The target is an endolysin, with this sequence: MRTSNKGRNFIKGFESLELVAYPDPATGGKPWTIGWGHTKGVKPGDQITQQQAEQFFSDDLAVFELTVNSAIKRPMTQNQFDAMVSLAFNIGGPEFAGSTLVKKFNAGDVLGAADQFPRWKFGKGKVMPGLVKRRAGEREVFLS

The starting design is a helical minibinder of 65 residues: DEYDRLRERFVELGAKHLPDFNANELQAEVDDKDDIRAVIRAKRDEARRRGMDDLAAELERLLMQ

Computed backbone of the complex, before any changes:
């Protein structure tokens, strides 16, 4: 499956667009970030255009689309796929693929899978209100 | 439930005391575990090996609940 246009716009709504590379605030250095959350090969001083940011987003999204398509062993609705790609994009492919969410979905427990989204709410040593909101929005898409 | 509370506290304590860690990695360590106390014990022992006595003490207190 591929992420719908609605799903792409949903994911972008949570990610800031940065055209100049910036460091991880926790390390003061690596990983460096540019575009919508892109870190692969990013170096200090890197700058990109809007068009390059769109290409990075599409390429990065394809990685998480593959992750979801590979991890999920049952038929998905488009909304379920888009929501799970959004989650994987934010938390990481390995964390998504090994999650209870994936285990429950593959067991046919769709409602139990939906209830797993809120568990991914921590950053910077605490519960992040922005992640709580994002997880709730992703869960709503998943159930829609 | 009690196990969900323990998972939340584990991630919170790890996030506070391990400044170069990823919270999603800590969440993944406890996300799909039937024996959450075994995971907490393993992290306590790791913290002791690393000389992180405050974290080890907090994880020990968590195990006593």
């Amino acid at each position: 499956m591929r992420t719908s246009n609605k799903g792409r716009n949903f994911i972008k709504g949570f990610e800031s667009l940065e055209l100049v590379a910036y460091p991880d605030p926790a390390t003061g250095g690596k990983p460096w970030t540019i575009g919508w959350g892109h870190t692969k090969g990013v170096k200090p001083g890197d700058q990109i255009t809007q068009q390059q940011a769109e290409q990075f987003f599409s390429d990065d999204l394809a990685v998480f689309e593959l992750t979801v398509n590979s991890a999920i062993k049952r038929p998905m609705t488009q909304n379920q796929f888009d929501a799970m790609v959004s989650l994987a994009f934010n938390i990481g492919g390995p964390e998504f693929a090994g999650s209870t969410l994936v285990k429950k979905f593959n067991a046919g427990d769709v409602l139990g899978a939906a209830d797993q989204f809120p568990r991914w709410k921590f950053g910077k040593g605490k519960v992040m209100p922005g992640l709580v909101k994002r997880r709730a929005g992703e869960r709503e898409v998943f159930l829609s | 439930d009690e196990y969900d509370r323990l998972r939340e506290r584990f991630v919170e304590l790890g996030a506070k005391h391990l400044p170069d860690f990823n919270a999603n990695e800590l969440q993944a360590e406890v996300d799909d575990k039937d024996d959450i106390r075994a995971v907490i014990r393993a992290k306590r022992d790791e913290a002791r090996r690393r000389g992180m006595d405050d974290l080890a003490a907090e994880l020990e207190r968590l195990l006593m609940q």

The site on the target comprises the helical residues Asn90, Ile91, Glu95, Gly98, Thr100, Lys103 and Arg119, along with the loop residues Ser99, Trp120 to Phe122, and Lys124 to Val127. All structures and binding effects described here are computed predictions, not experimental measurements. The starting design, which cannot be placed reliably on the target, is the first running best.

## Candidate 1

Changing aspartate 31 to glutamate, in the binder's second helix, gives a candidate that ranks lower than the start. The edit keeps the negative charge and adds one methylene group. Neither version has a dependable pose, so contacts cannot explain the loss.

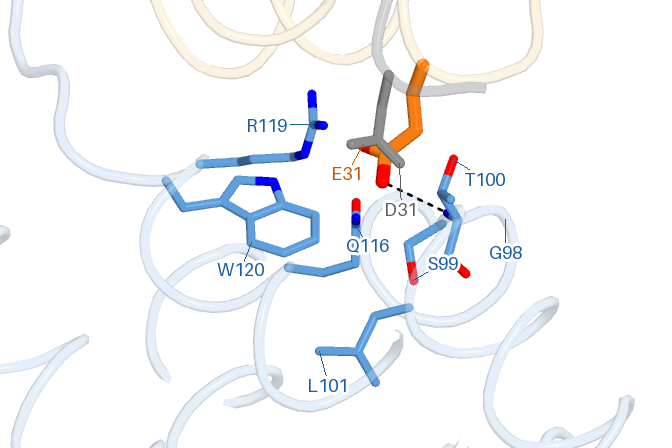
Aspartate 31 to glutamate, with the old side chain in gray, the new one in orange and target residues, including Ser99, Thr100 and Trp120, in blue. In every panel, a dashed line is a polar contact in that particular model; the text goes by what most predictions agree on, which may be fewer bonds.

## Candidate 2

Lysine 16 to arginine, asparagine 24 to aspartate and glutamate 25 to glycine together underperform in silico. The first edit lies in helix 1 and the others in helix 2. Glycine may loosen that helix, but the binder's placement remains uncertain and no single edit can be blamed.

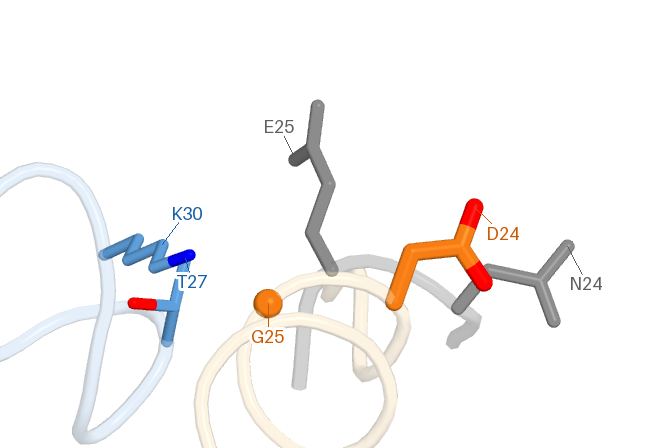
Asparagine 24 to aspartate and glutamate 25 to glycine near target Thr27 and Lys30, with the old binder laid onto the new pose.

## Candidate 3

With glutamate 12 changed to threonine, the design is expected to be a weaker binder. There are no trustworthy contacts to compare, although a beta-branched side chain may suit helix 1 less well than glutamate does.

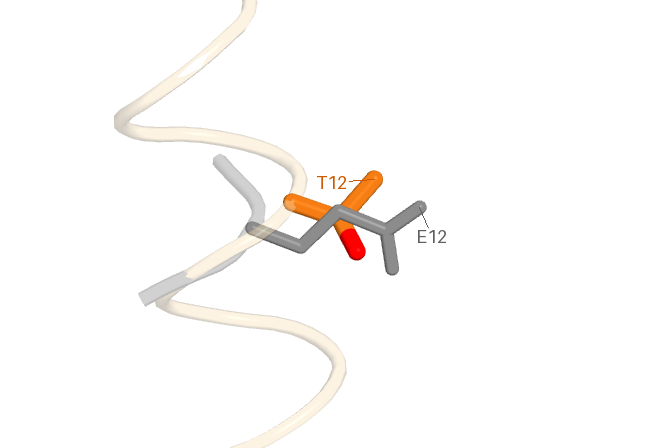
Glutamate 12 to threonine, with the old binder laid onto the new pose and no target residue near enough to draw.

## Candidate 4

Aspartate 32 to leucine, in helix 2, ranks lower, leaving the start as the running best. Trading the charge for a hydrophobic group does not settle the binder into a defined position, and the cause of the loss is unclear.

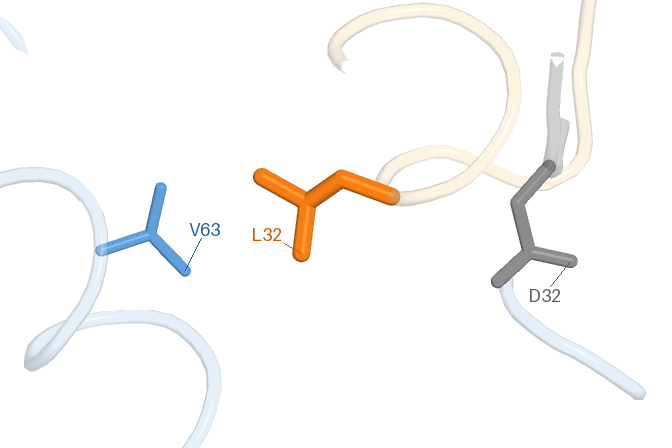
Aspartate 32 to leucine near target Val63, with the old binder superimposed on the new pose.

## Candidate 5

Aspartate 32 to arginine is predicted to stabilize the complex greatly, and this candidate becomes the running best. The binder now takes a well-defined position, yet its Arg32 only grazes target Gly98 and Lys103. Such light contact, partly with another positive residue, does not explain so large a gain. Since leucine also removes the acid, the benefit probably depends on something arginine adds.

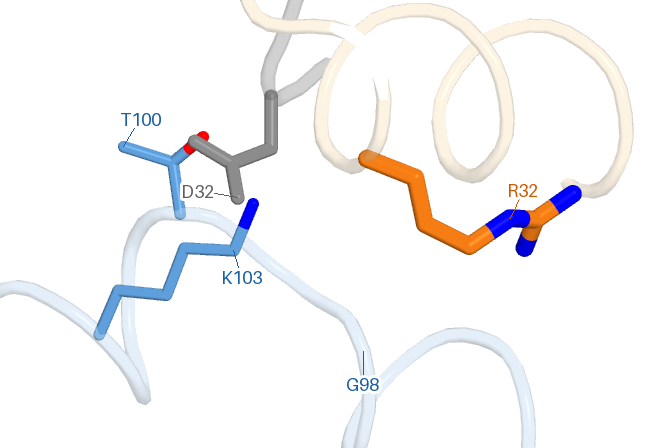
Aspartate 32 to arginine beside target Gly98, Thr100 and Lys103.

## Candidate 6

A candidate combining arginine 7 to tryptophan, alanine 28 to histidine and aspartate 31 to glutamine is predicted to bind far more weakly. In the running best, Arg7 of helix 1 lies against target Arg119 and Phe122 and hydrogen-bonds to the Arg119 backbone. On helix 2, Ala28 rests on target Glu95, and Asp31 hydrogen-bonds to target Thr100. The variant has no reliable pose. All three replacements are larger and may crowd the interface, but their effects cannot be separated.

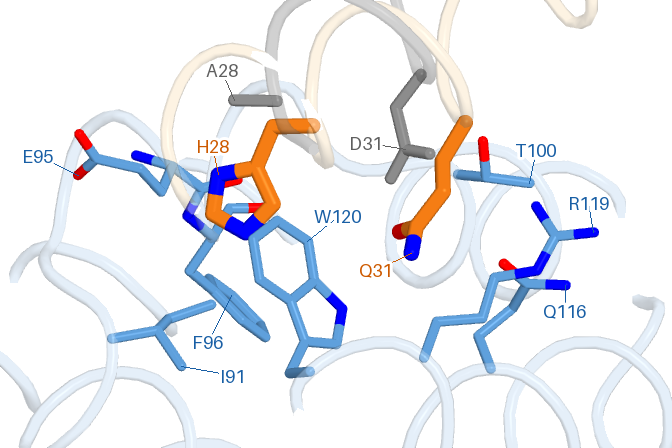
Aspartate 31 to glutamine and alanine 28 to histidine, laid onto the earlier pose near target Glu95, Thr100 and Trp120.

## Candidate 7

Glutamate 8 to aspartate, phenylalanine 10 to methionine and glutamate 25 to lysine jointly outperform the running best in silico, and all are carried forward. In helix 1, residue 8 stays against target Phe122, while residue 10 has no lasting target contact in either form. In helix 2, a glutamate close to target Glu95 gives way to a lysine that brushes it. Relief of this repulsion is a plausible cause, though it is not tested alone. The gain comes even as binder Arg7 loses its packing and hydrogen bond with target Arg119.

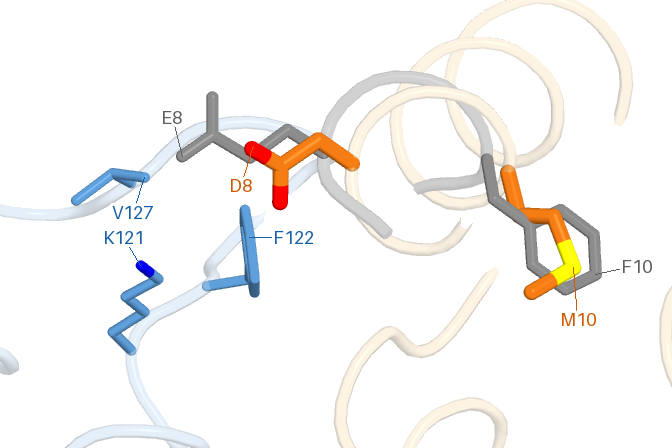
Glutamate 8 to aspartate and phenylalanine 10 to methionine, with target Lys121, Phe122 and Val127.

## Candidate 8

Alanine 15 to methionine, alanine 23 to methionine and arginine 32 to glutamate are together predicted to destabilize the complex severely. Beforehand, binder Ala15 in helix 1 skims target Lys124 and Gly125, while Ala23 and Arg32 in helix 2 meet target Phe122 and Gly98, respectively. Afterward, the binder cannot be placed with confidence. Methionine may be too large for the space beside Phe122, and the charge reversal may also contribute.

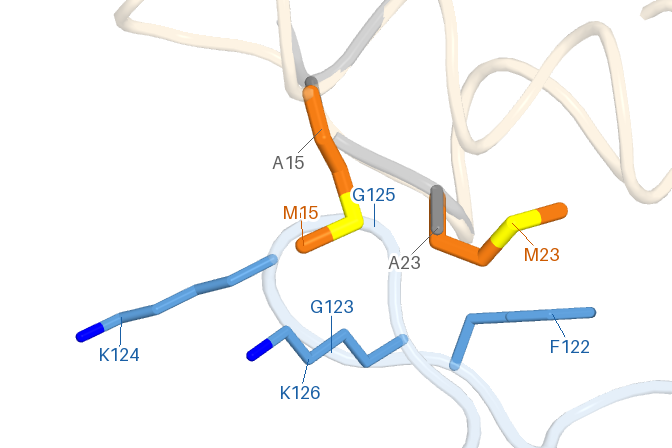
Alanines 15 and 23 to methionine, laid onto the earlier pose beside target Phe122 through Lys126.

## Candidate 9

Changing asparagine 24 to valine is expected to make a much weaker binder. Asn24 nestles against target Ile91 and Trp120, whereas the valine variant loses its defined pose. Those neighbors are hydrophobic, but valine branches close to the backbone, so it may fit them poorly or strain helix 2.

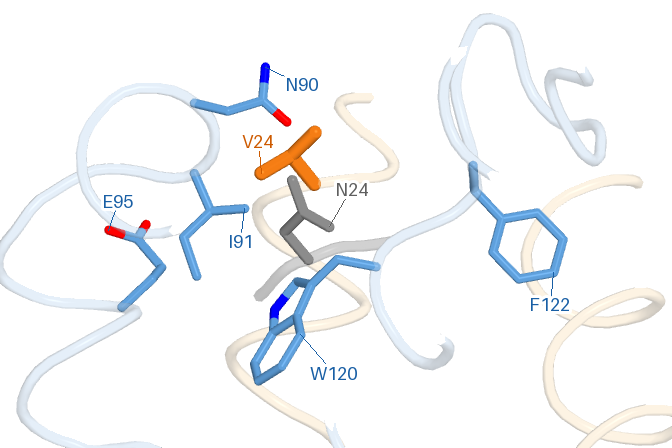
Asparagine 24 to valine among target Asn90, Ile91 and Trp120.

## Candidate 10

Returning arginine 32 to aspartate ranks lower. Arginine lies against target Gly98, while the shorter aspartate makes only glancing contact with target Gly98 and Lys103. The pose survives in this background, but the preference agrees with candidate 5, and arginine's reach may be part of the reason.

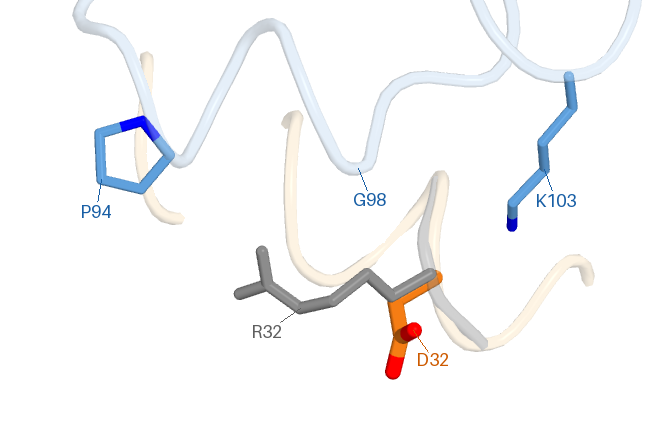
Arginine 32 to aspartate near target Pro94, Gly98 and Lys103.

## Candidate 11

Alanine 15 to serine leaves the ranking essentially unchanged, and alanine is kept. Both side chains just reach target Lys124 and Gly125, suggesting that a hydroxyl at this edge of the interface adds little and costs little.

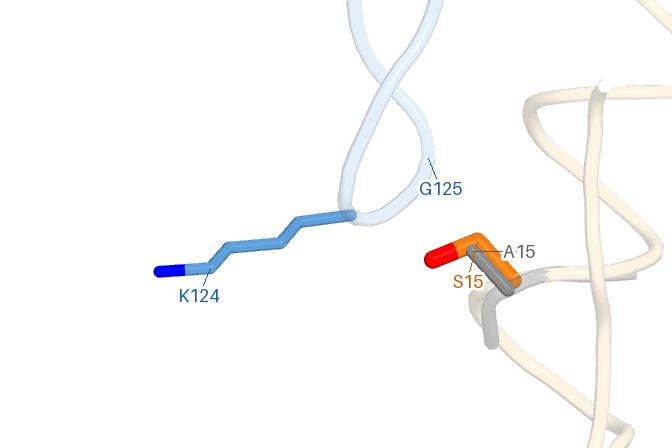
Alanine 15 to serine beside target Lys124 and Gly125.

## Candidate 12

Glutamine 27 to isoleucine, in helix 2, underperforms in silico. Glutamine leans on target Trp120, and isoleucine meets both Trp120 and Phe122. However, binder Arg7 now sits close to the positive target Arg119. That repulsion, or the cost of beta-branching in a helix, may outweigh the added hydrophobic contact.

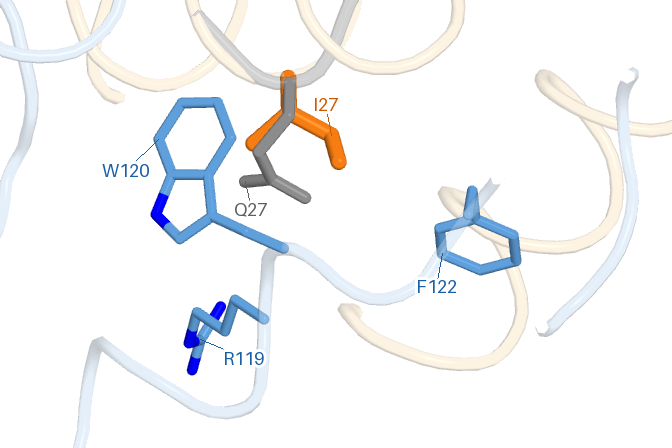
Glutamine 27 to isoleucine with target Arg119, Trp120 and Phe122.

## Candidate 13

When aspartate 31 is changed to histidine, the design is predicted to bind far more weakly. Asp31 fits against target Ser99 and Thr100, hydrogen-bonds to both the side chain and backbone of Thr100, and uses its own backbone to bond to target Lys103. With histidine, no dependable pose remains. The bulky ring probably cannot reproduce the bonding geometry of the small carboxylate.

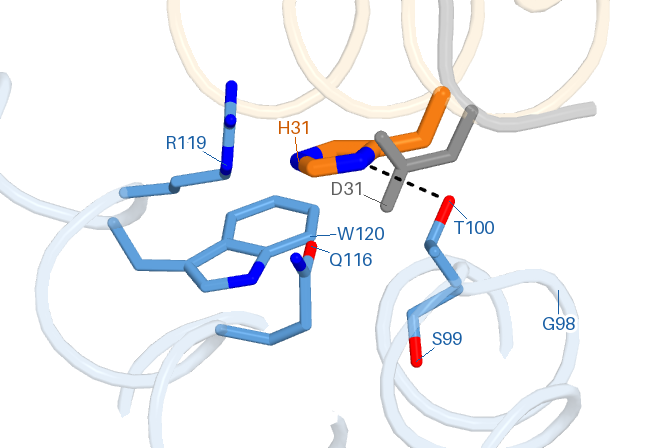
Aspartate 31 to histidine near target Ser99, Thr100 and Trp120.

## Candidate 14

Tyrosine 3 to arginine, early in helix 1, is predicted to destabilize the complex. The tyrosine lies against target Arg119, but the arginine finds no steady partner, perhaps because the like charges repel. Binder Arg7 also leaves target Phe122 and approaches Arg119. New salt bridges, from binder Asp4 to target Arg119 and from binder Asp8 to target Lys121, do not make up the difference.

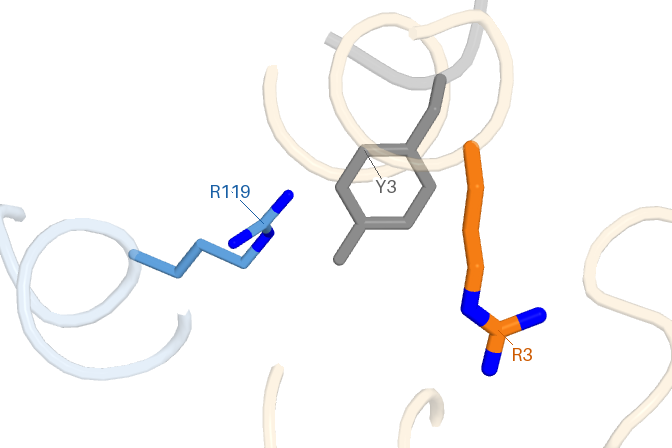
Tyrosine 3 to arginine beside target Arg119.

## Candidate 15

The combination of tyrosine 3 to phenylalanine, lysine 25 to glutamate and isoleucine 36 to leucine ranks far lower. Phenylalanine keeps the contact with target Arg119, and residue 36, in helix 3, has no consistent target contact either way. Binder Glu25 again puts a negative charge near target Glu95. This is the likeliest cause and fits candidate 7, although the other edits may contribute. A salt bridge gained between binder Asp8 and target Lys121 does not compensate.

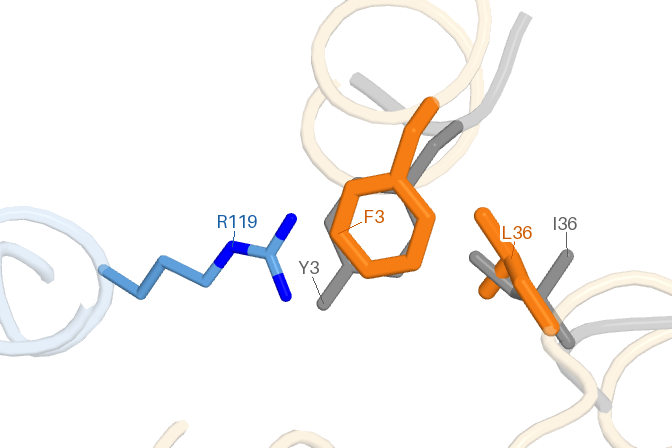
Tyrosine 3 to phenylalanine and isoleucine 36 to leucine, with target Arg119.

## Candidate 16

Aspartate 31 to proline is expected to give a far weaker binder. The pose becomes uncertain, as it does with histidine. Proline has no side-chain group to hydrogen-bond with target Thr100, and its ring may also distort helix 2 where the binder's backbone meets target Lys103.

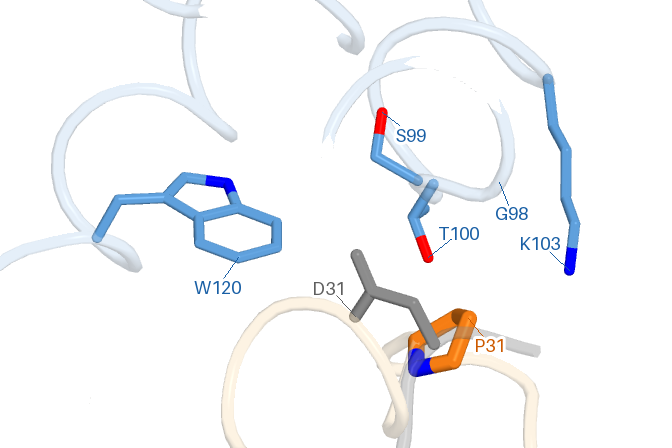
Aspartate 31 to proline, laid onto the earlier pose near target Ser99, Thr100 and Lys103.

## Candidate 17

With arginine 7 changed to methionine, the design is predicted to bind more tightly and becomes the running best. Arginine rests on target Phe122 but brings a positive charge close to target Lys121. Methionine keeps the Phe122 contact with a flexible, uncharged chain, so the gain plausibly comes from removing repulsion while preserving packing.

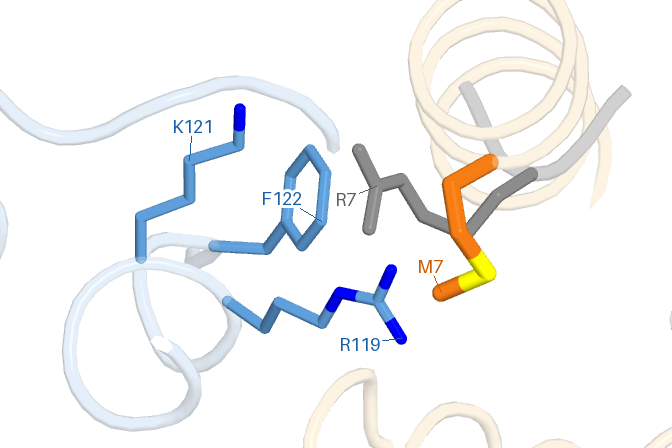
Arginine 7 to methionine with target Arg119, Lys121 and Phe122.

## Candidate 18

Glutamate 12 to glutamine ranks about level with the running best and is not adopted. Either residue makes only faint contact with target Gly125, so the charge at this position appears to matter little.

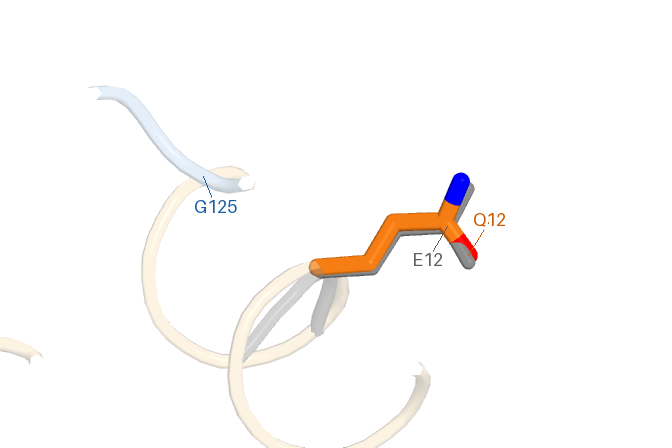
Glutamate 12 to glutamine near target Gly125.

## The overall best design

Candidate 17 is the overall best, ranking far higher than the start and having a confidently predicted interface. It carries arginine 7 to methionine, glutamate 8 to aspartate, phenylalanine 10 to methionine, glutamate 25 to lysine and aspartate 32 to arginine.

Its sequence is: DEYDRLMDRMVELGAKHLPDFNANKLQAEVDRKDDIRAVIRAKRDEARRRGMDDLAAELERLLMQ

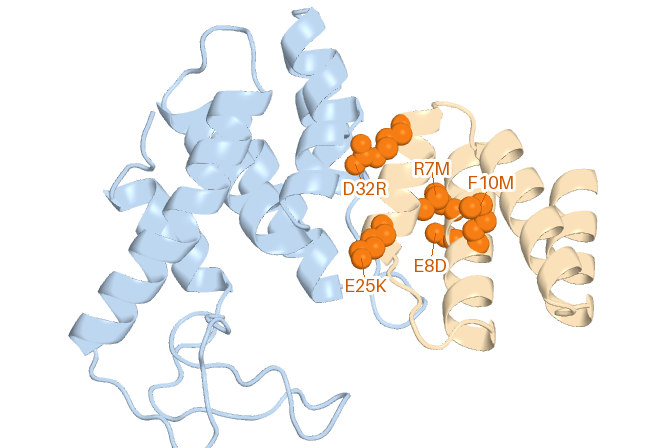
The whole final complex, with the target in pale blue, the binder in pale orange and side chains that differ from the start as orange spheres.

## What this target wants from a binder

The predictions favor an interface built from two binder helices. On helix 2, they favor Asp31 for hydrogen bonding to target Thr100, Asn24 against target Ile91 and Trp120, and Gln27 against target Arg119 and Trp120. Arginine is preferred at position 32, although its contacts do not fully show why. Small residues at positions 23 and 28, and lysine at position 25 facing target Glu95, also appear suitable, but that evidence comes only from combined edits.

On helix 1, the predictions favor Tyr3 against target Arg119 and an uncharged, flexible Met7, which joins binder Asp8, Val11 and Ala23 around target Phe122. The peripheral positions 12 and 15 tolerate glutamine and serine, respectively.

The predictions disfavor replacing Asp31, placing a positive side chain near target Arg119 or Lys121 and, less certainly, placing an acid near target Glu95. They also disfavor the beta-branched residues tried at binder positions 12, 24 and 27. An extra salt bridge or hydrophobic contact is not enough to raise the ranking in these candidates when like charges meet elsewhere in the interface.